Interviewer: The target is amidophosphoribosyltransferase from Rhodobacterales, possibly a single domain of it: MSATNPTTAQAATQTYQAPLRPMSLIGIFKGGDADRILMRNRGGDIVALVEGEPNDGLTLTEAGEGWAMVMEGATIHRLVIG

The starting antibody Fv, numbered sequentially along each chain, is: VH: QVQLQQPGTDLVKPGASVKLSCKASGYIFTFYLMHWVKQRPGQGLEWIGNIDPMDDKINQNEKFKNKATLTVDKSSSTAYMHLSSLTSEDSAVYYCAINIMGIPYWGQGTTLTVSS VL: DIVMTQSQKFMSTSVGDRVSVTCKASQNVGKKVAWYQQKPGQSPKALIYSASNRQSGVPDRFTGSGSGTDFTLTISDVQSEDLTEYFCEQSYLDRLTFGGGTKLEIK

Modelled complex:
Amino acid sequence: MSATNPTTAQAATQTYQAPLRPMSLIGIFKGGDADRILMRNRGGDIVALVEGEPNDGLTLTEAGEGWAMVMEGATIHRLVIG
Amino acid sequence: QVQLQQPGTDLVKPGASVKLSCKASGYIFTFYLMHWVKQRPGQGLEWIGNIDPMDDKINQNEKFKNKATLTVDKSSSTAYMHLSSLTSEDSAVYYCAINIMGIPYWGQGTTLTVSS
Amino acid sequence: DIVMTQSQKFMSTSVGDRVSVTCKASQNVGKKVAWYQQKPGQSPKALIYSASNRQSGVPDRFTGSGSGTDFTLTISDVQSEDLTEYFCEQSYLDRLTFGGGTKLEIK
């Protein structure tokens, strides 16, 4: 189970769903200077990426409505929600 | 290198239709939205819409919903814009454009003249 | 729709001056702003992307700044070839909108 929700105090009143597949996009968050995403990495762990900031060997390079581009080494992944 | 190739000019009569093309090369065609932009003589730039070549999803400026139809041919990496019921208001340069990692790439534009 | 406003349609300047062209977005667009130069009869040429990154081949006298809603293109040491038109563009949320343009003219 992912532990990425903003507070644990609200868990009892909300339904939470996340994709189970490795290298899958969970959510896109816009509204600041940099876009952010939640995704599952190759091992299936949930990681957060901030645009331009490498994390876990992954870099969010671009995000739009329902899609994100993630660099892994020399490979670029186009991920979609769902 | 990234290139978007457009025909330079087209001359059409009022009431006709035209299909403008934009042939892409130098990048993964299905990964990036293809935008179309209109510029009438002496006027600013106007976004028409885009198409996602991955799934053919279209986002379009409401002003152009009944004027422009966007399609792609993945096998030739070519985007198309069909303009219908042409009037003198449609005389303009039409650009295709993409963004890759925030970097914009534009075609050279097709100058469309609608002349009676 | 996100409106991009360039409040100055014309600006007078002299060769060698520093001039700043401004653009205001109707909502927060982060750093998803580009600046273009357009000379008469030509297609737009990208100068700045992602608010502050200079496009390859663009002279150092062009600098971009800002984030959120307020963006600036600054031209230091203005050259005669710079006396033309400049547009801002936002690319937030998969849609593009453009500023109305600012023409730089000889004083």

Designer: Every structure and binding effect here comes from computational prediction rather than measurement.

Interviewer: Does light-chain L93M reduce predicted binding to the target?

Designer: No, predicted binding holds, and the starting design remains the running best. In CDR-L3, methionine lies against target K30 and E65 just as leucine does, so either greasy side chain seems to serve.

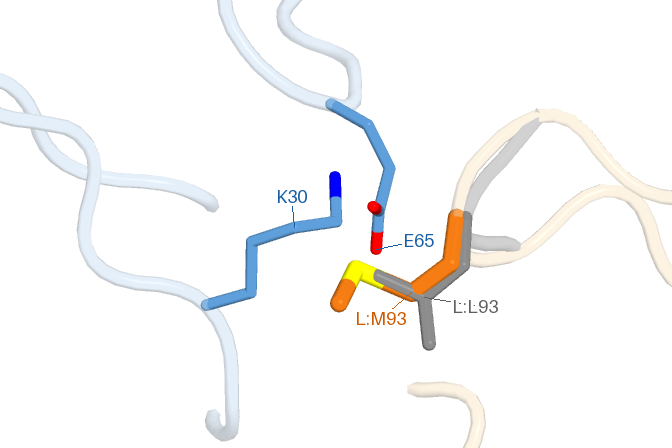
Light-chain L93M beside target K30 and E65, with the old side chain gray, the new one orange and target residues blue. Each close-up shows one of several predicted models, with close polar atoms joined by dashes; the text follows the consensus of the predictions, so the two can differ.

Interviewer: Does heavy-chain Y32A/light-chain L93P bind less or more avidly than the running best?

Designer: Much less avidly, by prediction, with no reliable pose. Alanine removes the CDR-H1 ring that rests on target M69, while proline replaces the leucine against target K30 and E65 and constrains the backbone. Either mutation could be responsible.

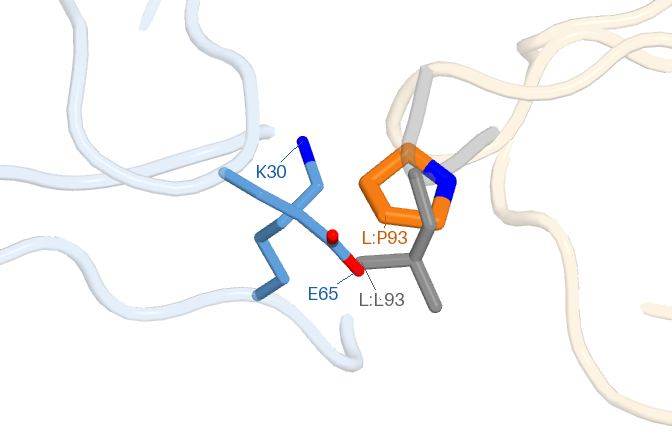
Light-chain L93P laid onto the earlier design's pose, with target K30 and E65.

Interviewer: Following light-chain D94S, how does the binder compare with the running best?

Designer: It is predicted to bind worse, and its placement is uncertain. This CDR-L3 aspartate nestles against target G64, E65 and W67, hydrogen-bonding to W67 and the E65 backbone. Those bonds probably outweigh repulsion from E65, and serine may be too short to replace them.

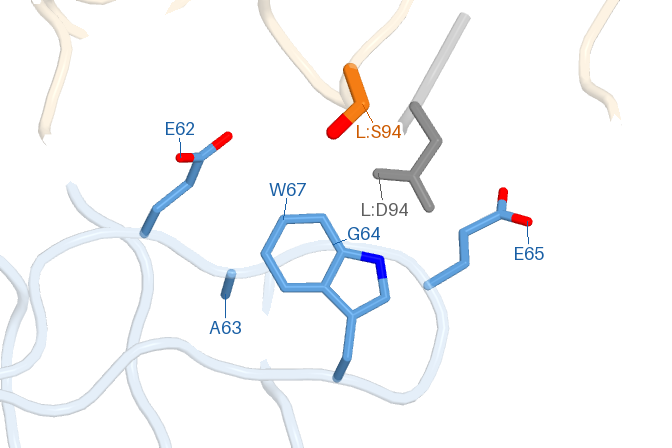
Light-chain D94S with target E62, A63, G64, E65 and W67.

Interviewer: Does light-chain K32N reduce predicted affinity?

Designer: Yes, it reduces it sharply, leaving no dependable pose. The CDR-L1 lysine forms salt bridges with target D35 and E51. Asparagine presumably lacks both the reach and the charge for that acidic pair.

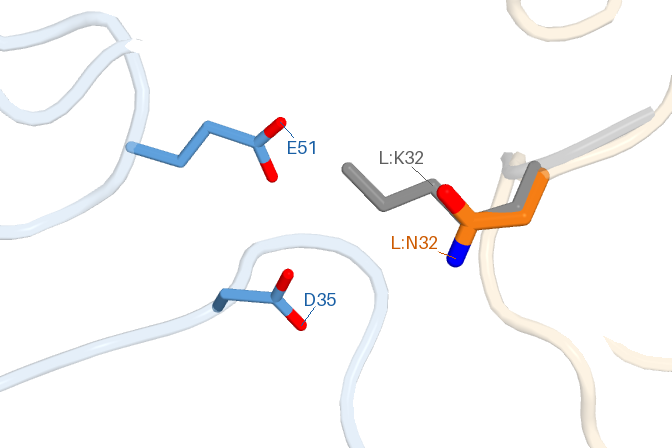
Light-chain K32N laid onto the earlier design's pose, with target D35 and E51.

Interviewer: Tell me whether heavy-chain T30D raises, lowers or preserves binding.

Designer: It raises predicted binding, and this candidate becomes the running best. Both residues hydrogen-bond to target R78 through their CDR-H1 backbone, so the contacts don't explain the gain. Longer-range attraction to that arginine is one possibility.

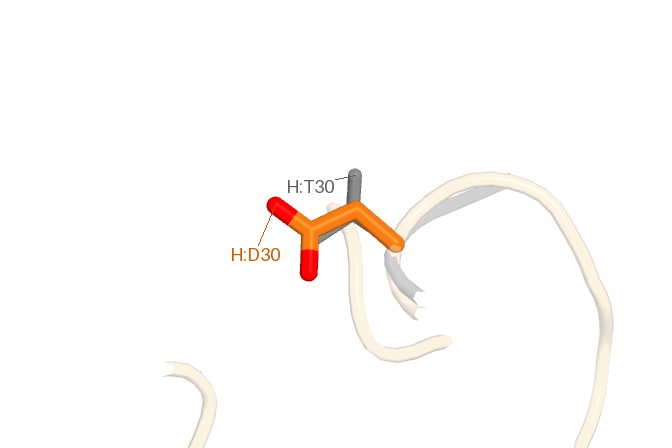
Heavy-chain T30D, with the old binder laid onto the new pose and no target residue close enough to draw.

Interviewer: What does light-chain K32R do to affinity?

Designer: It greatly reduces predicted affinity. Arginine only grazes target E51 and E62, where lysine pairs with D35 and E51, and heavy-chain D30 loses its bond to target R78. Positive charge alone appears insufficient: the site may need lysine's compact tip.

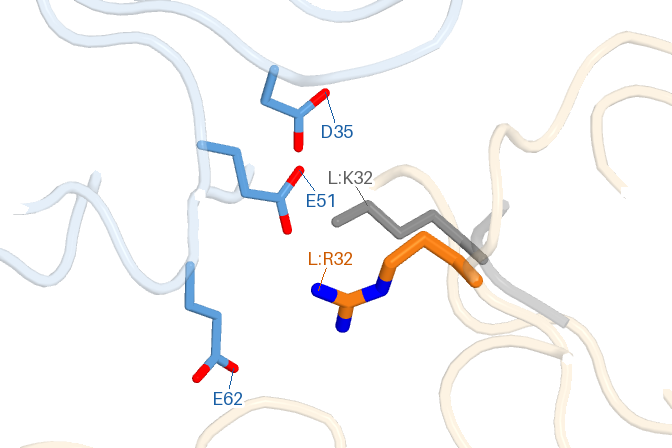
Light-chain K32R with target D35, E51 and E62.

Interviewer: Does heavy-chain N99R reduce binding?

Designer: Yes, predicted binding falls steeply, and no trustworthy pose emerges. The CDR-H3 asparagine only brushes target E62. Arginine could in principle pair with that glutamate, but its bulk may crowd the site or distort the loop.

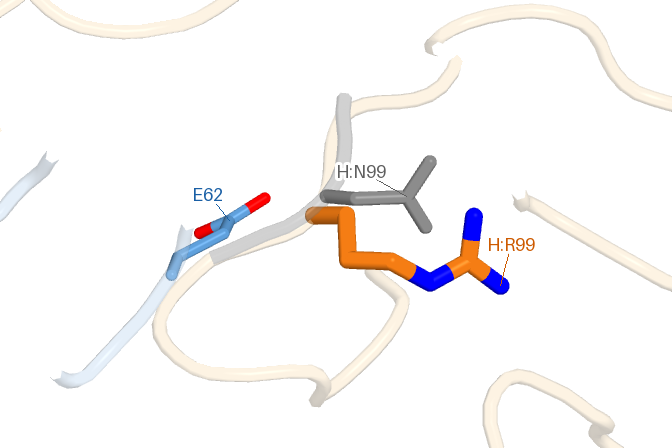
Heavy-chain N99R with target E62.

Interviewer: Does the heavy-chain I100V candidate bind less or more avidly than the running best?

Designer: Less avidly, the prediction says. The CDR-H3 isoleucine leans on target P6, whereas valine, one carbon smaller, gives up that contact and scarcely reaches target E62. The lost hydrophobic contact is a plausible cause.

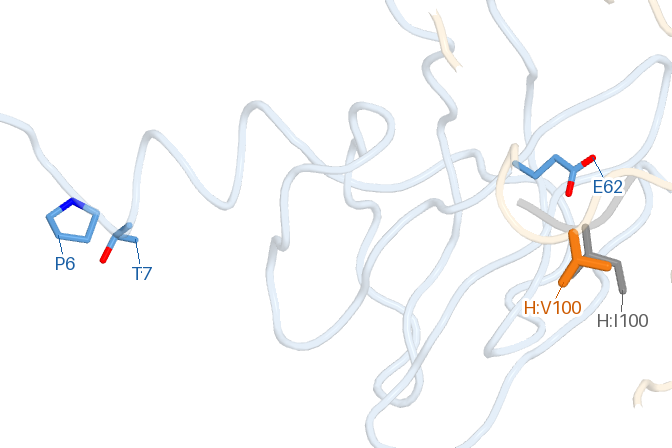
Heavy-chain I100V with target P6, T7 and E62.

Interviewer: After light-chain Y92E/L93H, how does the binder compare with the running best?

Designer: It is expected to bind worse. The CDR-L3 tyrosine lies along target K30 and hydrogen-bonds to the target's G31 backbone. Glutamate instead makes a salt bridge and a backbone hydrogen bond with K30, but sits near the target's negative D35. Histidine trades leucine's packing for a hydrogen bond to target E65, and light-chain D94 stops packing against target W67. The new polar contacts apparently don't repay these costs, though neither mutation can be singled out.

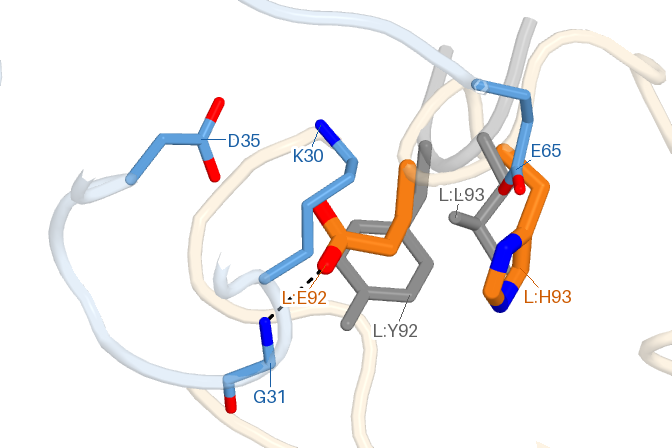
Light-chain Y92E/L93H with target K30, G31, D35 and E65.

Interviewer: Does heavy-chain Y32R/light-chain S91T reduce affinity?

Designer: No, it raises predicted affinity, and both mutations enter the running best. Arginine exchanges tyrosine's contact with target M69 for a salt bridge to target E62. Light-chain position 91 has no consistent target contact either way.

The pose also shifts. Heavy-chain M101 now packs against target E62, and the light-chain Y92 backbone bonds to target K30, although light-chain K32 comes near that same positive residue. Heavy-chain D30 loses target R78, heavy-chain F31 loses target I76, and light-chain L93 loses target K30. The salt bridge is an appealing explanation, but the gain belongs to the pair.

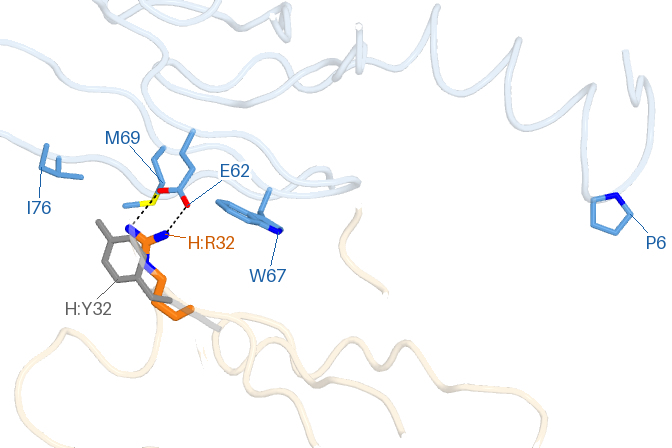
Heavy-chain Y32R with target P6, E62, W67, M69 and I76.

Interviewer: Does light-chain Y92H raise, lower or preserve binding?

Designer: It lowers predicted binding. In this pose, tyrosine packs against target K30 and G32 and hydrogen-bonds to the backbone of target K30, G31 and G32. Histidine keeps only the K30 packing, and light-chain L93 regaining that residue doesn't compensate. Tyrosine's length and hydroxyl probably suit this glycine-rich loop's exposed backbone.

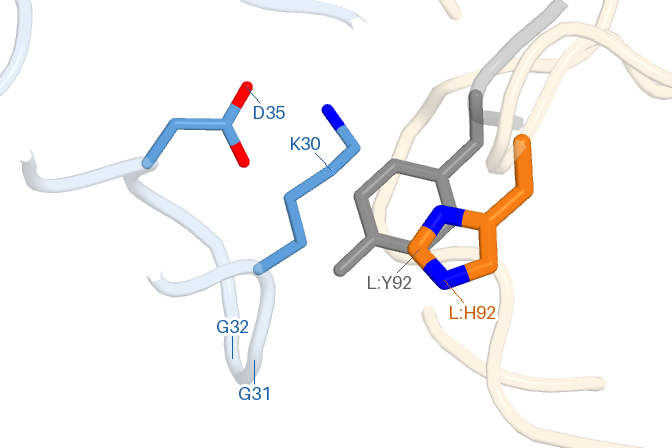
Light-chain Y92H with target K30, G31, G32 and D35.

Interviewer: What does heavy-chain D55Y do to affinity?

Designer: It leaves predicted affinity about the same, so the running best stands. The CDR-H2 aspartate hardly meets target V80, while tyrosine settles against it. That added contact brings no clear benefit.

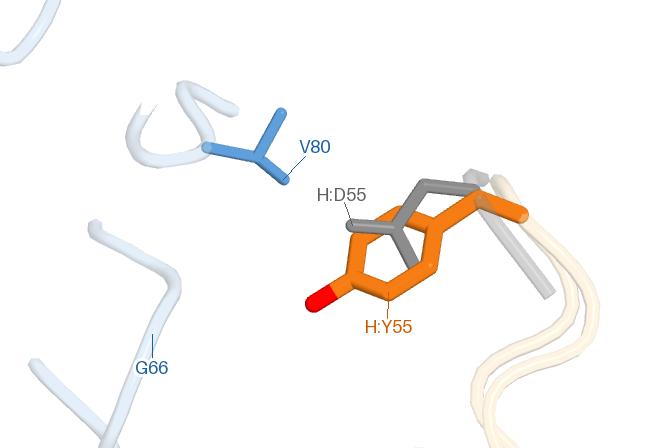
Heavy-chain D55Y with target G66 and V80.

Interviewer: Does heavy-chain R32D reduce binding?

Designer: Yes, the predicted drop is large. The salt bridge to target E62 disappears, aspartate finds no lasting partner, and heavy-chain M101 stops packing against E62. This single mutation supports a role for the arginine, though aspartate may also be repelled by the glutamate.

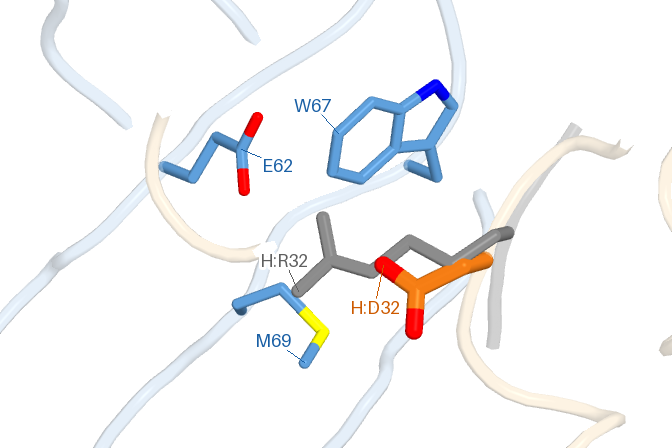
Heavy-chain R32D with target E62, W67 and M69.

Interviewer: Does light-chain N28R bind less or more avidly than the running best?

Designer: About equally avidly in the prediction, so it isn't kept. The CDR-L1 asparagine skims target G32 and D33. Arginine forms a salt bridge with D33, and light-chain K32 no longer sits near target K30. Exposed salt bridges often add little because water competes for both partners, which may apply here.

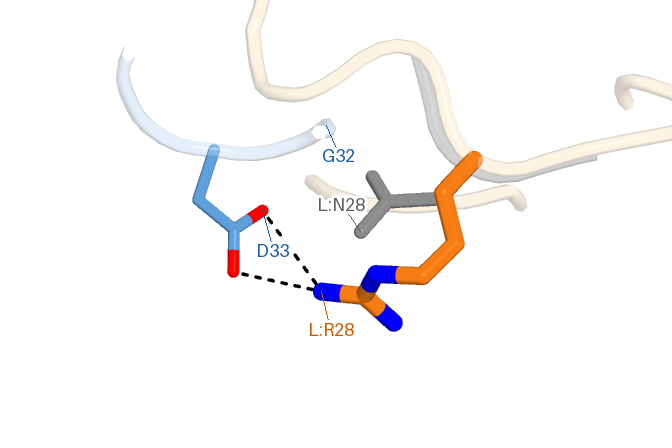
Light-chain N28R with target G32 and D33.

Interviewer: With heavy-chain L33V, how does the binder compare with the running best?

Designer: It is predicted to bind worse. Both residues pack from CDR-H1 against target W67, and light-chain Y92 even gains contact with target G31. The contacts don't account for the loss, though the shorter valine may fit the tryptophan less snugly.

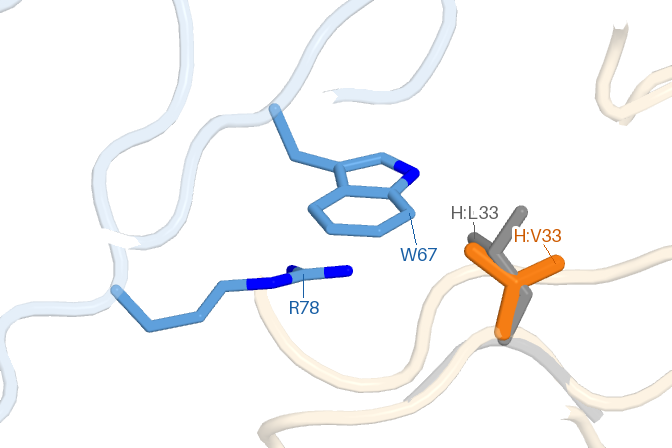
Heavy-chain L33V with target W67 and R78.

Interviewer: Does light-chain D94Y reduce affinity?

Designer: Yes, it cuts predicted affinity severely, with no credible pose. Aspartate fits against target G64 and E65 and hydrogen-bonds to target E65 and W67. Since both a smaller and a larger neutral residue do worse, the site seems to favor the carboxylate's particular geometry.

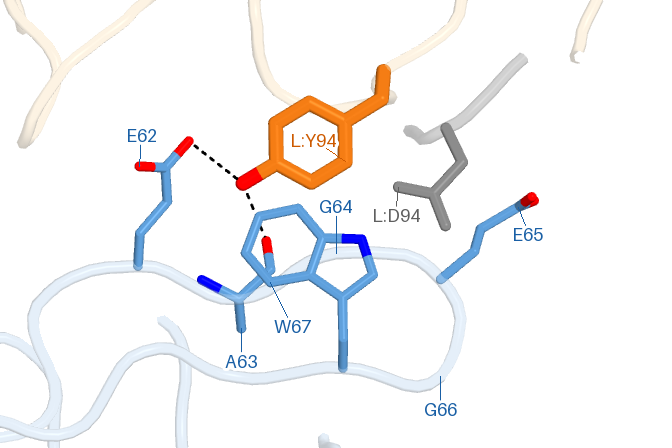
Light-chain D94Y with target E62, A63, G64, E65, G66 and W67.

Interviewer: Tell me whether heavy-chain L33E/light-chain R95W raises, lowers or preserves binding.

Designer: It lowers predicted binding drastically, and the pose is unresolved. Glutamate puts a charge where leucine meets target W67. Tryptophan replaces a CDR-L3 arginine that makes marginal contact with target E65, adding bulk and removing positive charge. Either or both could be the cause.

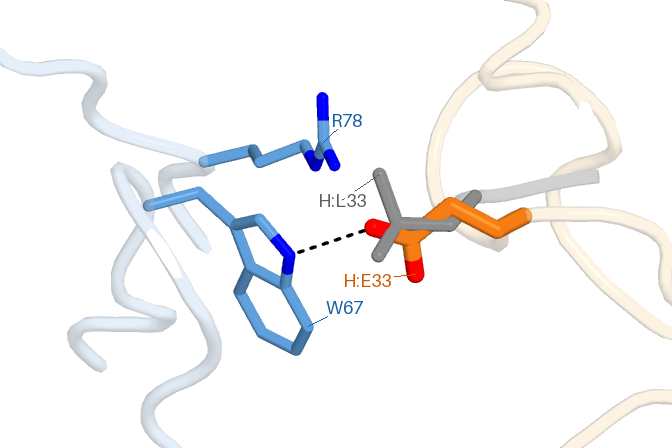
Heavy-chain L33E with target W67 and R78.

Interviewer: What does heavy-chain D55I do to affinity?

Designer: It raises predicted affinity, giving a new running best. Isoleucine, like aspartate, only grazes target V80, so the contacts offer no explanation. Shedding the charge seems insufficient, since tyrosine does that without a gain. Isoleucine's branched shape may suit the loop better.

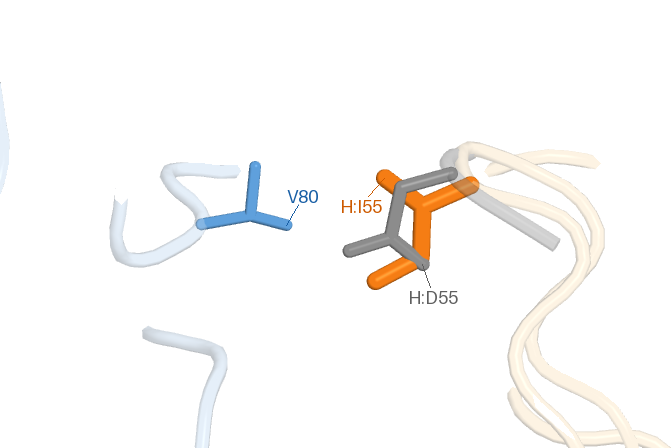
Heavy-chain D55I with target V80.

Interviewer: Which design is best overall?

Designer: That last candidate, carrying heavy-chain T30D/Y32R/D55I and light-chain S91T. It is predicted to bind far better than the start, with a confidently modelled interface.

Its sequence is: VH: QVQLQQPGTDLVKPGASVKLSCKASGYIFDFRLMHWVKQRPGQGLEWIGNIDPMIDKINQNEKFKNKATLTVDKSSSTAYMHLSSLTSEDSAVYYCAINIMGIPYWGQGTTLTVSS VL: DIVMTQSQKFMSTSVGDRVSVTCKASQNVGKKVAWYQQKPGQSPKALIYSASNRQSGVPDRFTGSGSGTDFTLTISDVQSEDLTEYFCEQTYLDRLTFGGGTKLEIK

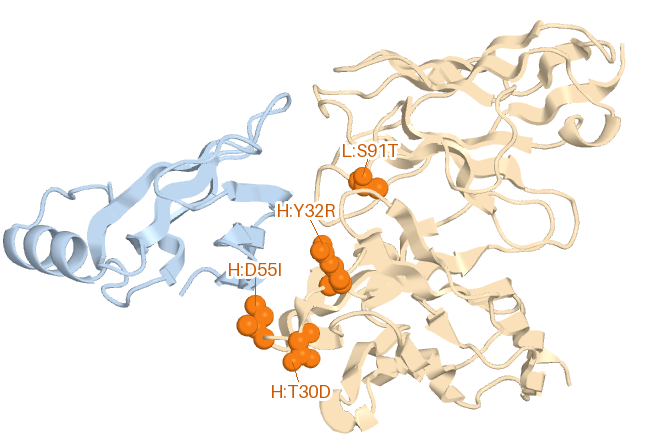
The final complex, with the target pale blue, the binder pale orange and side chains that differ from the start as orange spheres.

Interviewer: What does this target want from a binder?

Designer: The predictions favor precisely placed charges: heavy-chain R32 at target E62, light-chain lysine 32 at target E51, and light-chain aspartate 94 hydrogen-bonding to target W67 and the E65 backbone. They favor light-chain tyrosine 92 along the target's K30 to G32 loop, and hydrophobic residues in the heavy chain: leucine at 33 and isoleucine at 55 and 100. Aspartate is favored at heavy-chain 30, for unclear reasons, while light-chain 93 accepts leucine or methionine.

Heavy-chain F31, D52 and M54 surround target R78, and heavy-chain M101 covers target T61 and E62. They carry part of the modelled interface, but no candidate varies them.

The predictions argue against replacing light-chain K32, even with arginine, or light-chain Y92 or D94. In the heavy chain, they disfavor an acid at 32, arginine at 99, and shortening 33 or 100. An extra salt bridge or packing contact doesn't by itself mean better predicted binding.